# Reading an antibody interface with a RimI-like enzyme

The target is the ribosomal protein S18 acetylase RimI-like enzyme from Niveibacterium.

Target sequence (residues cited without a prefix): MFNIRAATSRDAVAVADVLLSSRRQLMPQIPLAHDEASVRKWVALHLIPCGHVIVAERKQRIVGFCALAERGGYGWIDQLYVRPDAIDTGVGSALLGYAICNLPFPVRLWCFRDNPRACGFYERRGFEVKLRREGTAADNEEGLPDLLYELPDRRLDD

Starting antibody Fv (heavy chain H: and light chain L:, each numbered sequentially): VH: QVQLVQSGAEVKKPGASVKVSCKASGYDFKIHPIHWVRQAPGQGLEWMGYIRVLLDSTKYAQNFQDRVTMTRDTSISTAYMELSRLRSDDTAVYYCARLIFIGLGGIIDYWGQGTTVTVSS VL: DIVMSQSPSSLSASVGDRVTITCKSSQSLRKSYNNKNYLAWYQQKPGKSPKLLIYWADKLESGVPDRFSGSGSGTDFTLTISSLQPEDFATYYCQQNTGTVTFGQGTKLEIK

Predicted complex (target, then binder):
Amino acid sequence: MFNIRAATSRDAVAVADVLLSSRRQLMPQIPLAHDEASVRKWVALHLIPCGHVIVAERKQRIVGFCALAERGGYGWIDQLYVRPDAIDTGVGSALLGYAICNLPFPVRLWCFRDNPRACGFYERRGFEVKLRREGTAADNEEGLPDLLYELPDRRLDD
Amino acid sequence: QVQLVQSGAEVKKPGASVKVSCKASGYDFKIHPIHWVRQAPGQGLEWMGYIRVLLDSTKYAQNFQDRVTMTRDTSISTAYMELSRLRSDDTAVYYCARLIFIGLGGIIDYWGQGTTVTVSS
Amino acid sequence: DIVMSQSPSSLSASVGDRVTITCKSSQSLRKSYNNKNYLAWYQQKPGKSPKLLIYWADKLESGVPDRFSGSGSGTDFTLTISSLQPEDFATYYCQQNTGTVTFGQGTKLEIK
């Protein structure tokens, strides 16, 4: 059982831990573009204070988080991470549901092509690929292929 | 227990503005949007819009677009709806209501007690 | 905007009667990816705020008596009360939420 709530500054260490452990254990083929200390600083000084972050908490431990934005008439999911030991427990689905209900449609995100778990997760939940990038340095810091996913406005049946 | 407690009844003259408050308790106010719905005497429910509390962004019904402002103060878990340039046909009970999440959809599940606004010359 | 039309506007019935109320939307409320219909039913008694009865067209909200049921898909929906009780005399509204919200005009259920 877990609870969804808005993040506070006191969550910064735990949120960084979720991001780093998820990237290291679930995405080893996609190395971080920044070292661990830089990521922790960015989470504490930029992501939490400036982002709209929600967290999933289980037994007083942060097990997942999601960062939201509104840009260019789209809802954006800028980050969505779940701890490796909380995968397939409904945390990702709950975070996504809360994110979508707090965002304008269409909702968009970028996902690395080499992360098939995440790609499958979004596709099963109605996201569609709108753009494929080959991963030049101009595309993303990692220089890796990625996909633009979009969840269209759900008021219209297909 | 979830509660949405609204401010008291208001009597206004045409051309004035009214601001109704809605204080939330018993849940995390920031992650649930607040909808506003009104009901004129003897009439049905009319949706006015909502505020996404987390992002502090709004969506208004077209016929209220240029007269309504919805805001919130997360430090006191309170949402506000302000309607300007009041007319006699704005006389109604005004409700706030919470949206909850089920899967990828939202449902309005709990309503405030309502605030009667009377607009008369 | 999605228009919601309820029928009838009012009806009179006796305790114990079976009652059906219909709701028609101008556009489909069904999402193909999850096959859910984004329609809810509310009960409102005079001087009170609305109370949620049914969500997703056919799911009963917690604490609502099982004499209430919902059915339908796409554009055509029905609320059924299988055996009316005295506390069921109220106005009933259908409501869509597909990004914006629209209510039906209401159906007043009166004691005969």

Every structure and outcome here comes from predicting and comparing complexes by computer, not from measurement.

## 1. H:L54Y + L:S32N

What happens when H:L54Y + L:S32N puts a ring in heavy CDR2 and an amide in light CDR1? Predicted binding is much weaker. In the starting design, our first parent, H:L54 rests against the target's H52 and N102 and hydrogen-bonds to H52 through its backbone, while L:S32 bonds to D158. The variant cannot be placed reliably, so its contacts offer no explanation.

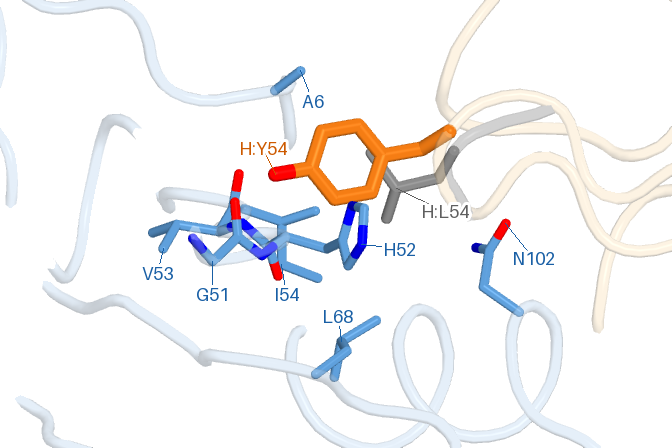
H:L54Y is overlaid on the parent complex, with the old side chain gray, the new one orange, and target residues including H52, I54 and N102 blue. Only one of the repeated predictions is pictured each time, with dashes for its possible hydrogen bonds; the discussion ignores those that don't recur across predictions.

## 2. H:I31D

How does the target respond to an acid in heavy CDR1, H:I31D? The substitution is predicted to be very harmful. H:I31 nestles among I4, R5, A6 and Y98, and with aspartate no dependable arrangement emerges. A likely reason is that a short, charged group gives up nonpolar contact and is costly to remove from water.

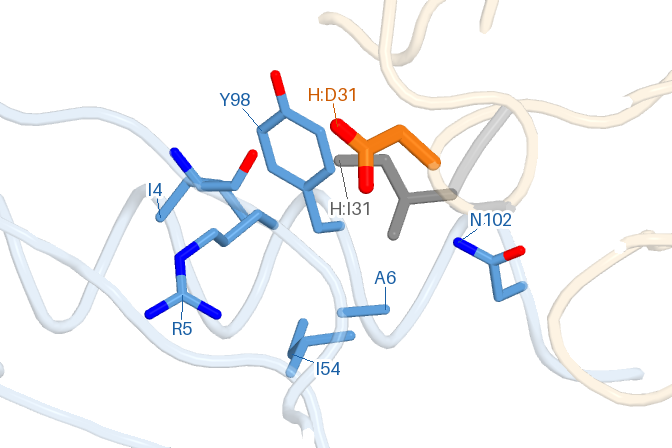
H:I31D is overlaid on the parent complex near I4, R5, A6 and Y98.

## 3. H:L104E + L:R30H

What about an acid in heavy CDR3 with a histidine in light CDR1, H:L104E + L:R30H? Predicted binding is much stronger, and this variant becomes the parent. H:L104 only grazes L96, G97, I100 and R125, whereas H:E104 forms a salt bridge with R154. Light position 30 trades a faint contact with D157 for one with D158. The new charge pair is the plausible cause, though this variant alone cannot separate the substitutions.

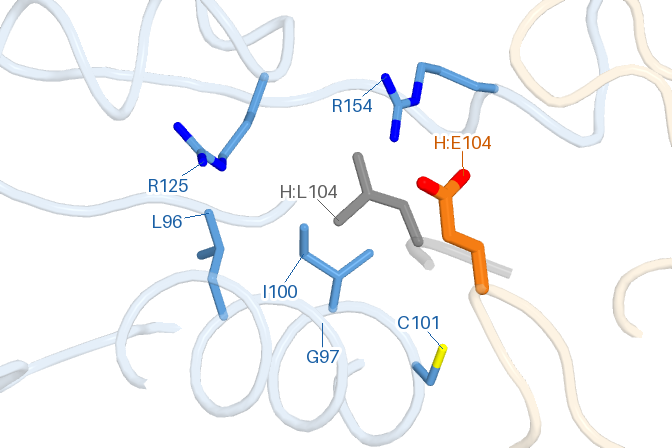
H:L104E is shown with L96, I100, R125 and R154.

## 4. H:F101Y + L:T98S

Does H:F101Y + L:T98S, a conservative change in each CDR3, make a difference? The variant scores far below the parent. H:F101 lies against Y98, C101 and N102, and tyrosine exchanges N102 for G97. L:S98 gains a backbone hydrogen bond to R155, which threonine hardly reaches. These contacts do not explain the drop, although partly burying the tyrosine hydroxyl could carry a cost.

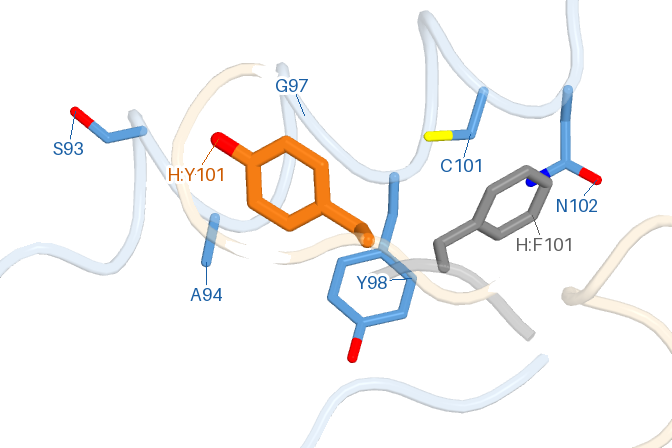
H:F101Y is shown beside G97, Y98, C101 and N102.

## 5. H:I31L

What follows when H:I31L moves a side-chain branch by one carbon? It is predicted to impair binding severely. Leucine keeps I4, R5 and Y98 but loses A6, and H:L55 loses contact with E70. Since the isomers are alike in size and hydrophobicity, this site appears sensitive to shape.

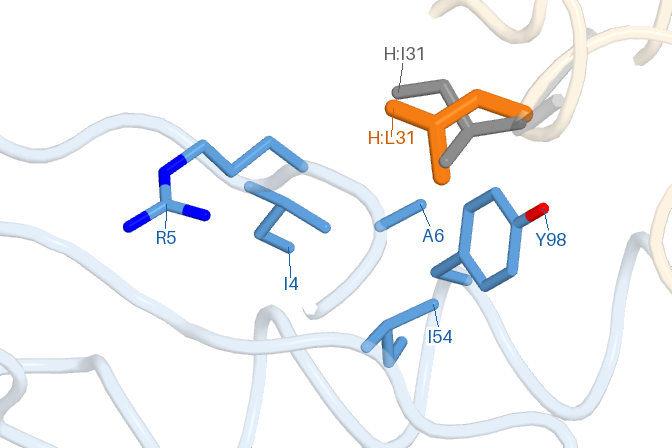
H:I31L is shown among I4, R5, A6, I54 and Y98.

## 6. H:D28T + H:L54F

How does H:D28T + H:L54F fare, removing a charge from heavy CDR1 and adding a ring to CDR2? Predicted binding is far weaker. In the parent, H:D28 hydrogen-bonds to the backbone of A6, and H:L54 touches H52 and Y98. The variant has no trustworthy placement. A ring may fit poorly at heavy position 54, but as in variant 1, another substitution could be responsible.

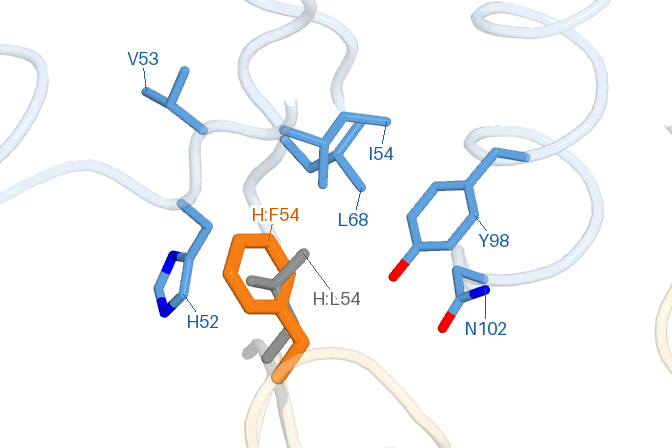
H:L54F is shown with H52, I54, L68 and Y98.

## 7. H:I107G + L:K31R

What comes of H:I107G + L:K31R, with glycine in heavy CDR3 and a different base in light CDR1? The pair is predicted to be very harmful. L:K31 hydrogen-bonds to the backbones of R155 and D157, while arginine only brushes R155 and L156. The antibody shifts, and H:F101 loses C101 and N102. Neither residue at heavy position 107 contacts the target consistently, so any effect of glycine is probably indirect, perhaps through loop flexibility.

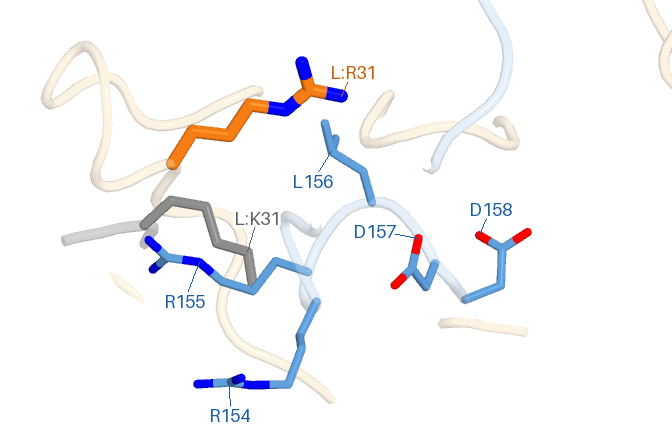
L:K31R is shown beside the target segment from R154 to D158.

## 8. H:R52K + H:L55Y

How does heavy CDR2 respond to H:R52K + H:L55Y? The variant scores far below the parent. H:R52 forms a salt bridge with E70, which lysine gives up for hydrogen bonds to the backbones of I100 and L103. H:Y55 loses the leucine's contact with H52 and reaches P104. The antibody moves, separating H:D28 and H:K30 from A6. A new salt bridge between H:K59 and D153 apparently does not compensate.

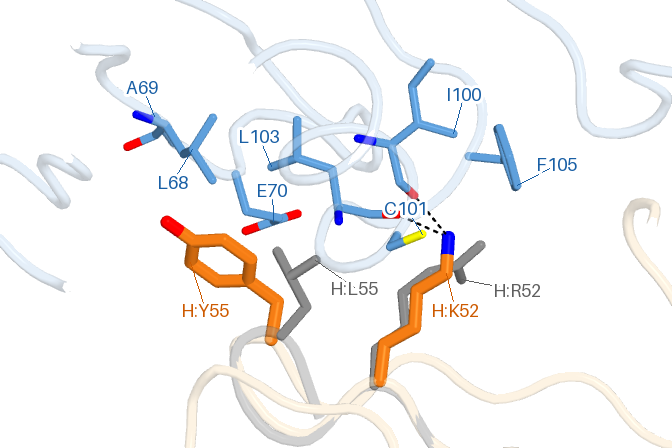
H:R52K + H:L55Y is shown near L68, E70, I100 and L103, with the parent overlaid on the variant complex.

## 9. H:E104L

What if H:E104L restores the starting leucine while L:H30 stays? Predicted binding is much weaker. The salt bridge with R154 gives way to simple contact with R125. This isolates heavy position 104 and supports glutamate as the source of the gain in variant 3.

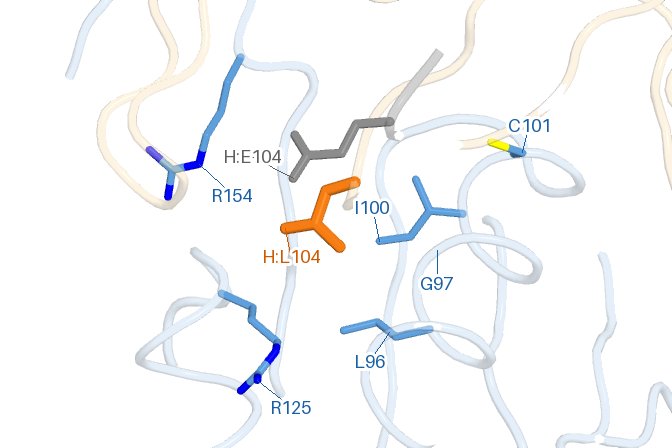
H:E104L is shown with L96, I100, R125 and R154.

## 10. H:L54S + H:F101L

What is the effect of smaller side chains in heavy CDR2 and CDR3, H:L54S + H:F101L? They are predicted to impair binding greatly. Both parent residues touch Y98, with H:L54 also meeting H52 and H:F101 meeting C101 and N102. Reduced nonpolar cover around Y98 is a possible cause, but the variant's placement is too uncertain to tell.

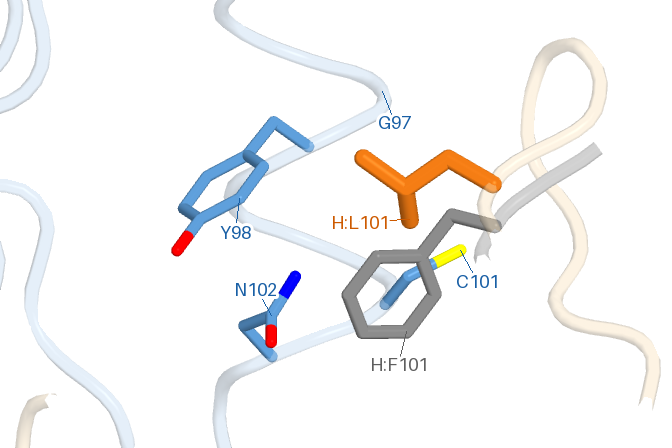
H:F101L is shown beside G97, Y98, C101 and N102.

## 11. H:I31W + L:K31Y

And an aromatic residue in each CDR1, H:I31W + L:K31Y? This variant scores far below the parent and yields no reliable complex. Tryptophan may be too bulky for the isoleucine's place among I4, R5, A6 and Y98. Tyrosine also removes the amine that bonds to the backbones of R155 and D157, so either substitution could contribute.

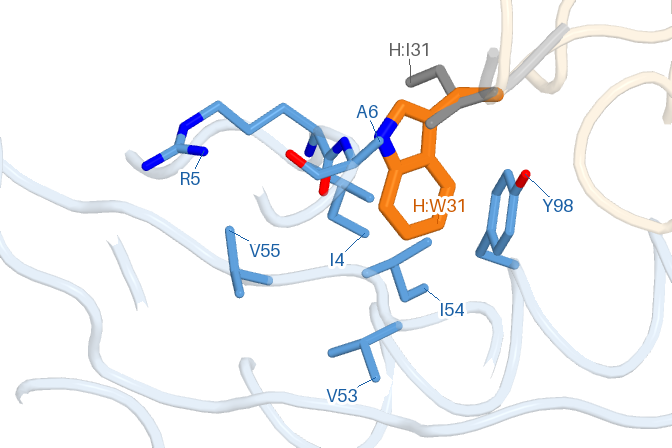
H:I31W is overlaid on the parent complex near I4, A6, I54 and Y98.

## 12. H:D28R + H:L55I

Where does H:D28R + H:L55I lead, pairing a charge reversal with an isomer swap? Predicted binding is far weaker. In the parent, H:D28 bonds to A6, and H:L55 lies against H52, L68, A69, E70 and L103. The variant docks differently, with neither new residue in lasting contact. Arginine cannot accept a hydrogen bond as aspartate does, which may matter, as may the altered branching.

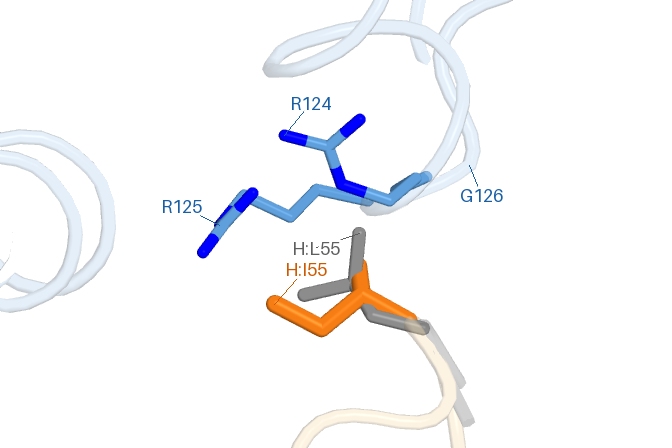
H:L55I is shown with R124, R125 and G126, with the parent overlaid on the variant complex.

## 13. H:F101I

What does H:F101I do by replacing a ring with a branched chain? It is predicted to improve binding, and the variant becomes the parent. Isoleucine keeps Y98 and C101 and exchanges N102 for G97. Tyrosine touches the same residues in variant 4, so those partners alone do not explain the gain. The compact side chain may let heavy CDR1 settle differently: H:I31 now reaches I54 and moves its backbone hydrogen bond from Y98 to N102, while H:H32 meets Y98.

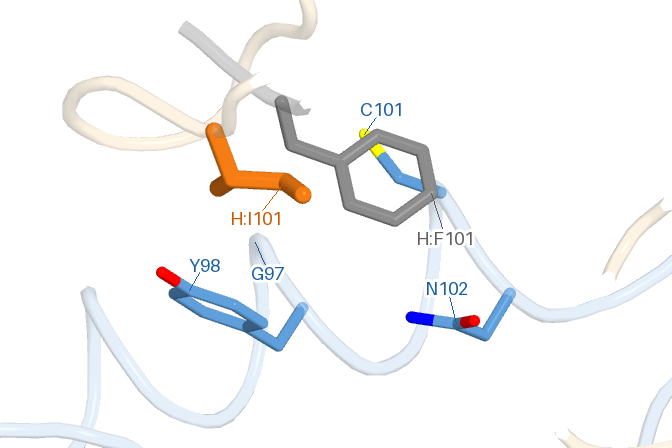
H:F101I is shown beside G97, Y98, C101 and N102.

## 14. H:I31F

How does this parent take a phenyl ring in heavy CDR1, H:I31F? The substitution is predicted to be very harmful. H:I31 sits among I4, R5, A6, I54 and Y98, whereas phenylalanine leaves the docking unresolved. Taken with the leucine result, this suggests that hydrophobicity is not enough without the isoleucine's shape.

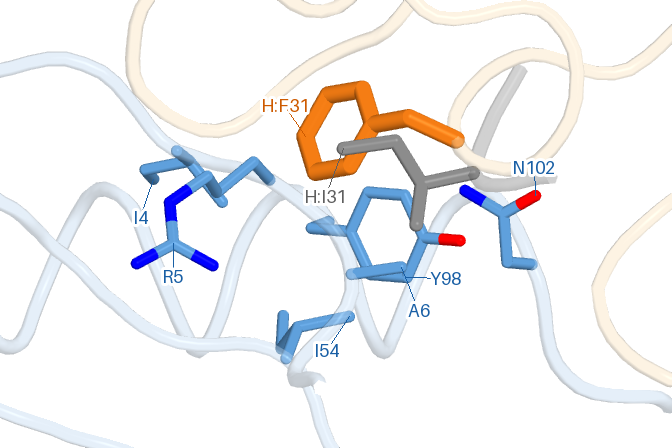
H:I31F is shown among I4, R5, A6, I54 and Y98.

## 15. H:R52H

What changes with histidine in heavy CDR2, H:R52H? Predicted binding becomes much weaker. In this parent, H:R52 stretches along N102, L103 and P104, and the variant finds no convincing fit. Histidine is shorter and mostly neutral, so it probably lacks both the reach for that surface and the attraction to nearby E70.

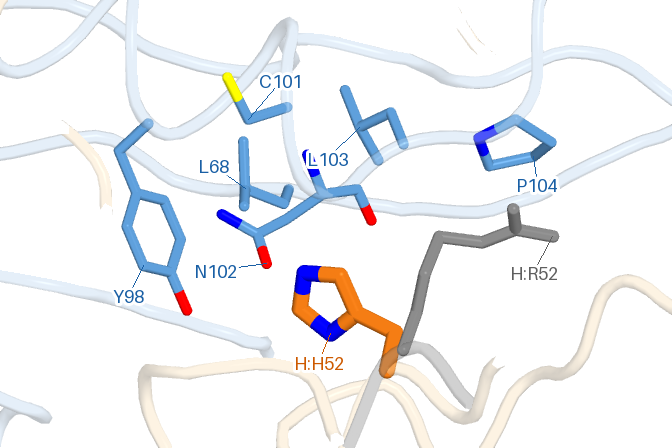
H:R52H is shown with N102, L103 and P104.

## 16. H:E104L + L:K31R

What does H:E104L + L:K31R do across heavy CDR3 and light CDR1? The pair is predicted to be helpful and is carried forward. In this parent, H:E104 pairs with R125 instead of R154, and leucine replaces that bridge with packing against L96 and R125. L:R31 keeps the lysine's hydrogen bond to the R154 backbone and leans on R154 in place of R155. H:R52 also regains its salt bridge with E70.

These substitutions appear in variants 7 and 9, which both score far below their parent. The difference may lie in their pairing, the presence of H:I101 or, for the arginine, the absence of H:I107G. Neither can take the credit alone.

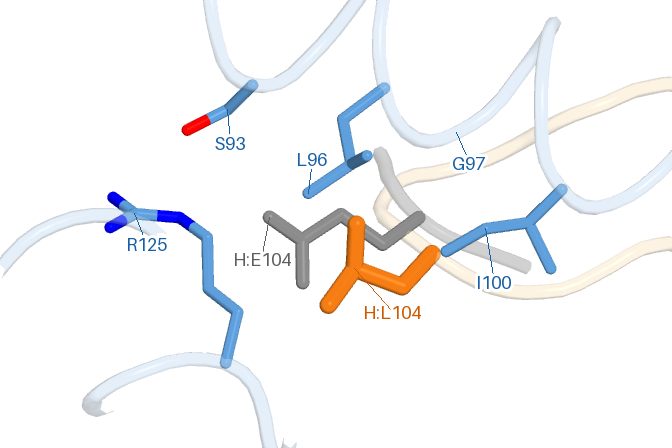
H:E104L is shown with S93, L96, I100 and R125.

## 17. H:P33L + L:T100Q

What happens at the fringe of the interface with H:P33L + L:T100Q? The variant scores below the parent. Leucine, like proline, only skims C101 and N102, and glutamine loses the threonine's faint contact with R155. The cost seems indirect: H:R52 loses its bridge to E70, H:L99 leaves C101, and L:R31 no longer rests against R154.

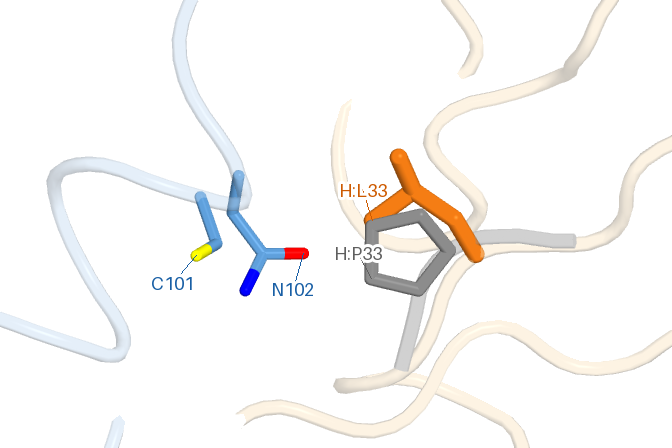
H:P33L is shown beside C101 and N102.

## What the predictions favor

The best design is variant 16, with a confidently modelled interface and much stronger predicted binding than the start. It carries H:F101I + L:R30H + L:K31R, with heavy position 104 back at leucine.

Final sequence: VH: QVQLVQSGAEVKKPGASVKVSCKASGYDFKIHPIHWVRQAPGQGLEWMGYIRVLLDSTKYAQNFQDRVTMTRDTSISTAYMELSRLRSDDTAVYYCARLIIIGLGGIIDYWGQGTTVTVSS VL: DIVMSQSPSSLSASVGDRVTITCKSSQSLHRSYNNKNYLAWYQQKPGKSPKLLIYWADKLESGVPDRFSGSGSGTDFTLTISSLQPEDFATYYCQQNTGTVTFGQGTKLEIK

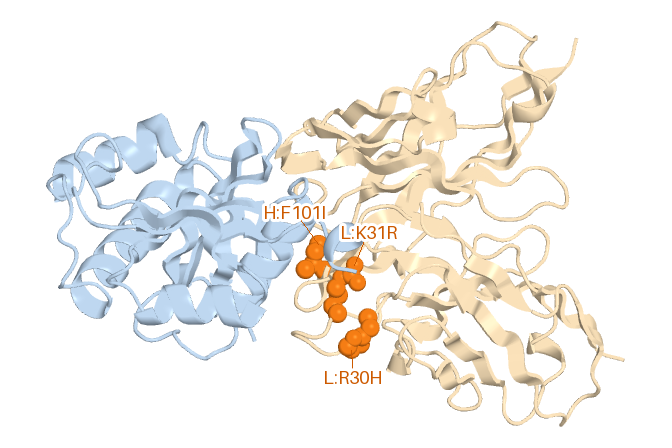
The final complex shows the target in pale blue and the binder in pale orange, with side chains that differ from the start as orange spheres.

The predictions favor aliphatic side chains around the target helix bearing Y98 and C101 and the neighboring strands. The clearest preference is for H:I31, among I4, R5, A6, I54 and Y98, where an acid, a ring and even leucine are each predicted to be very harmful. Against G97, Y98 and C101, H:I101 is favored over phenylalanine.

In heavy CDR2, they favor the long, positive H:R52, which spans N102 to P104 and can pair with E70. H:L54 and H:L55 cover the surface around H52 and L68, while H:D28 in CDR1 bonds to the A6 backbone. Keeping these leucines and the aspartate looks prudent, though the evidence comes only from paired substitutions.

Near R125 and R154, the preference depends on context. Glutamate is favored at heavy position 104 alongside H:F101 and L:K31, yet the best design combines leucine there with H:I101 and L:R31.

The predictions argue against replacing H:I31 or shortening H:R52 and, less directly, against rings at heavy positions 54 and 55 or changes to H:P33 and H:I107, which may shape their loops.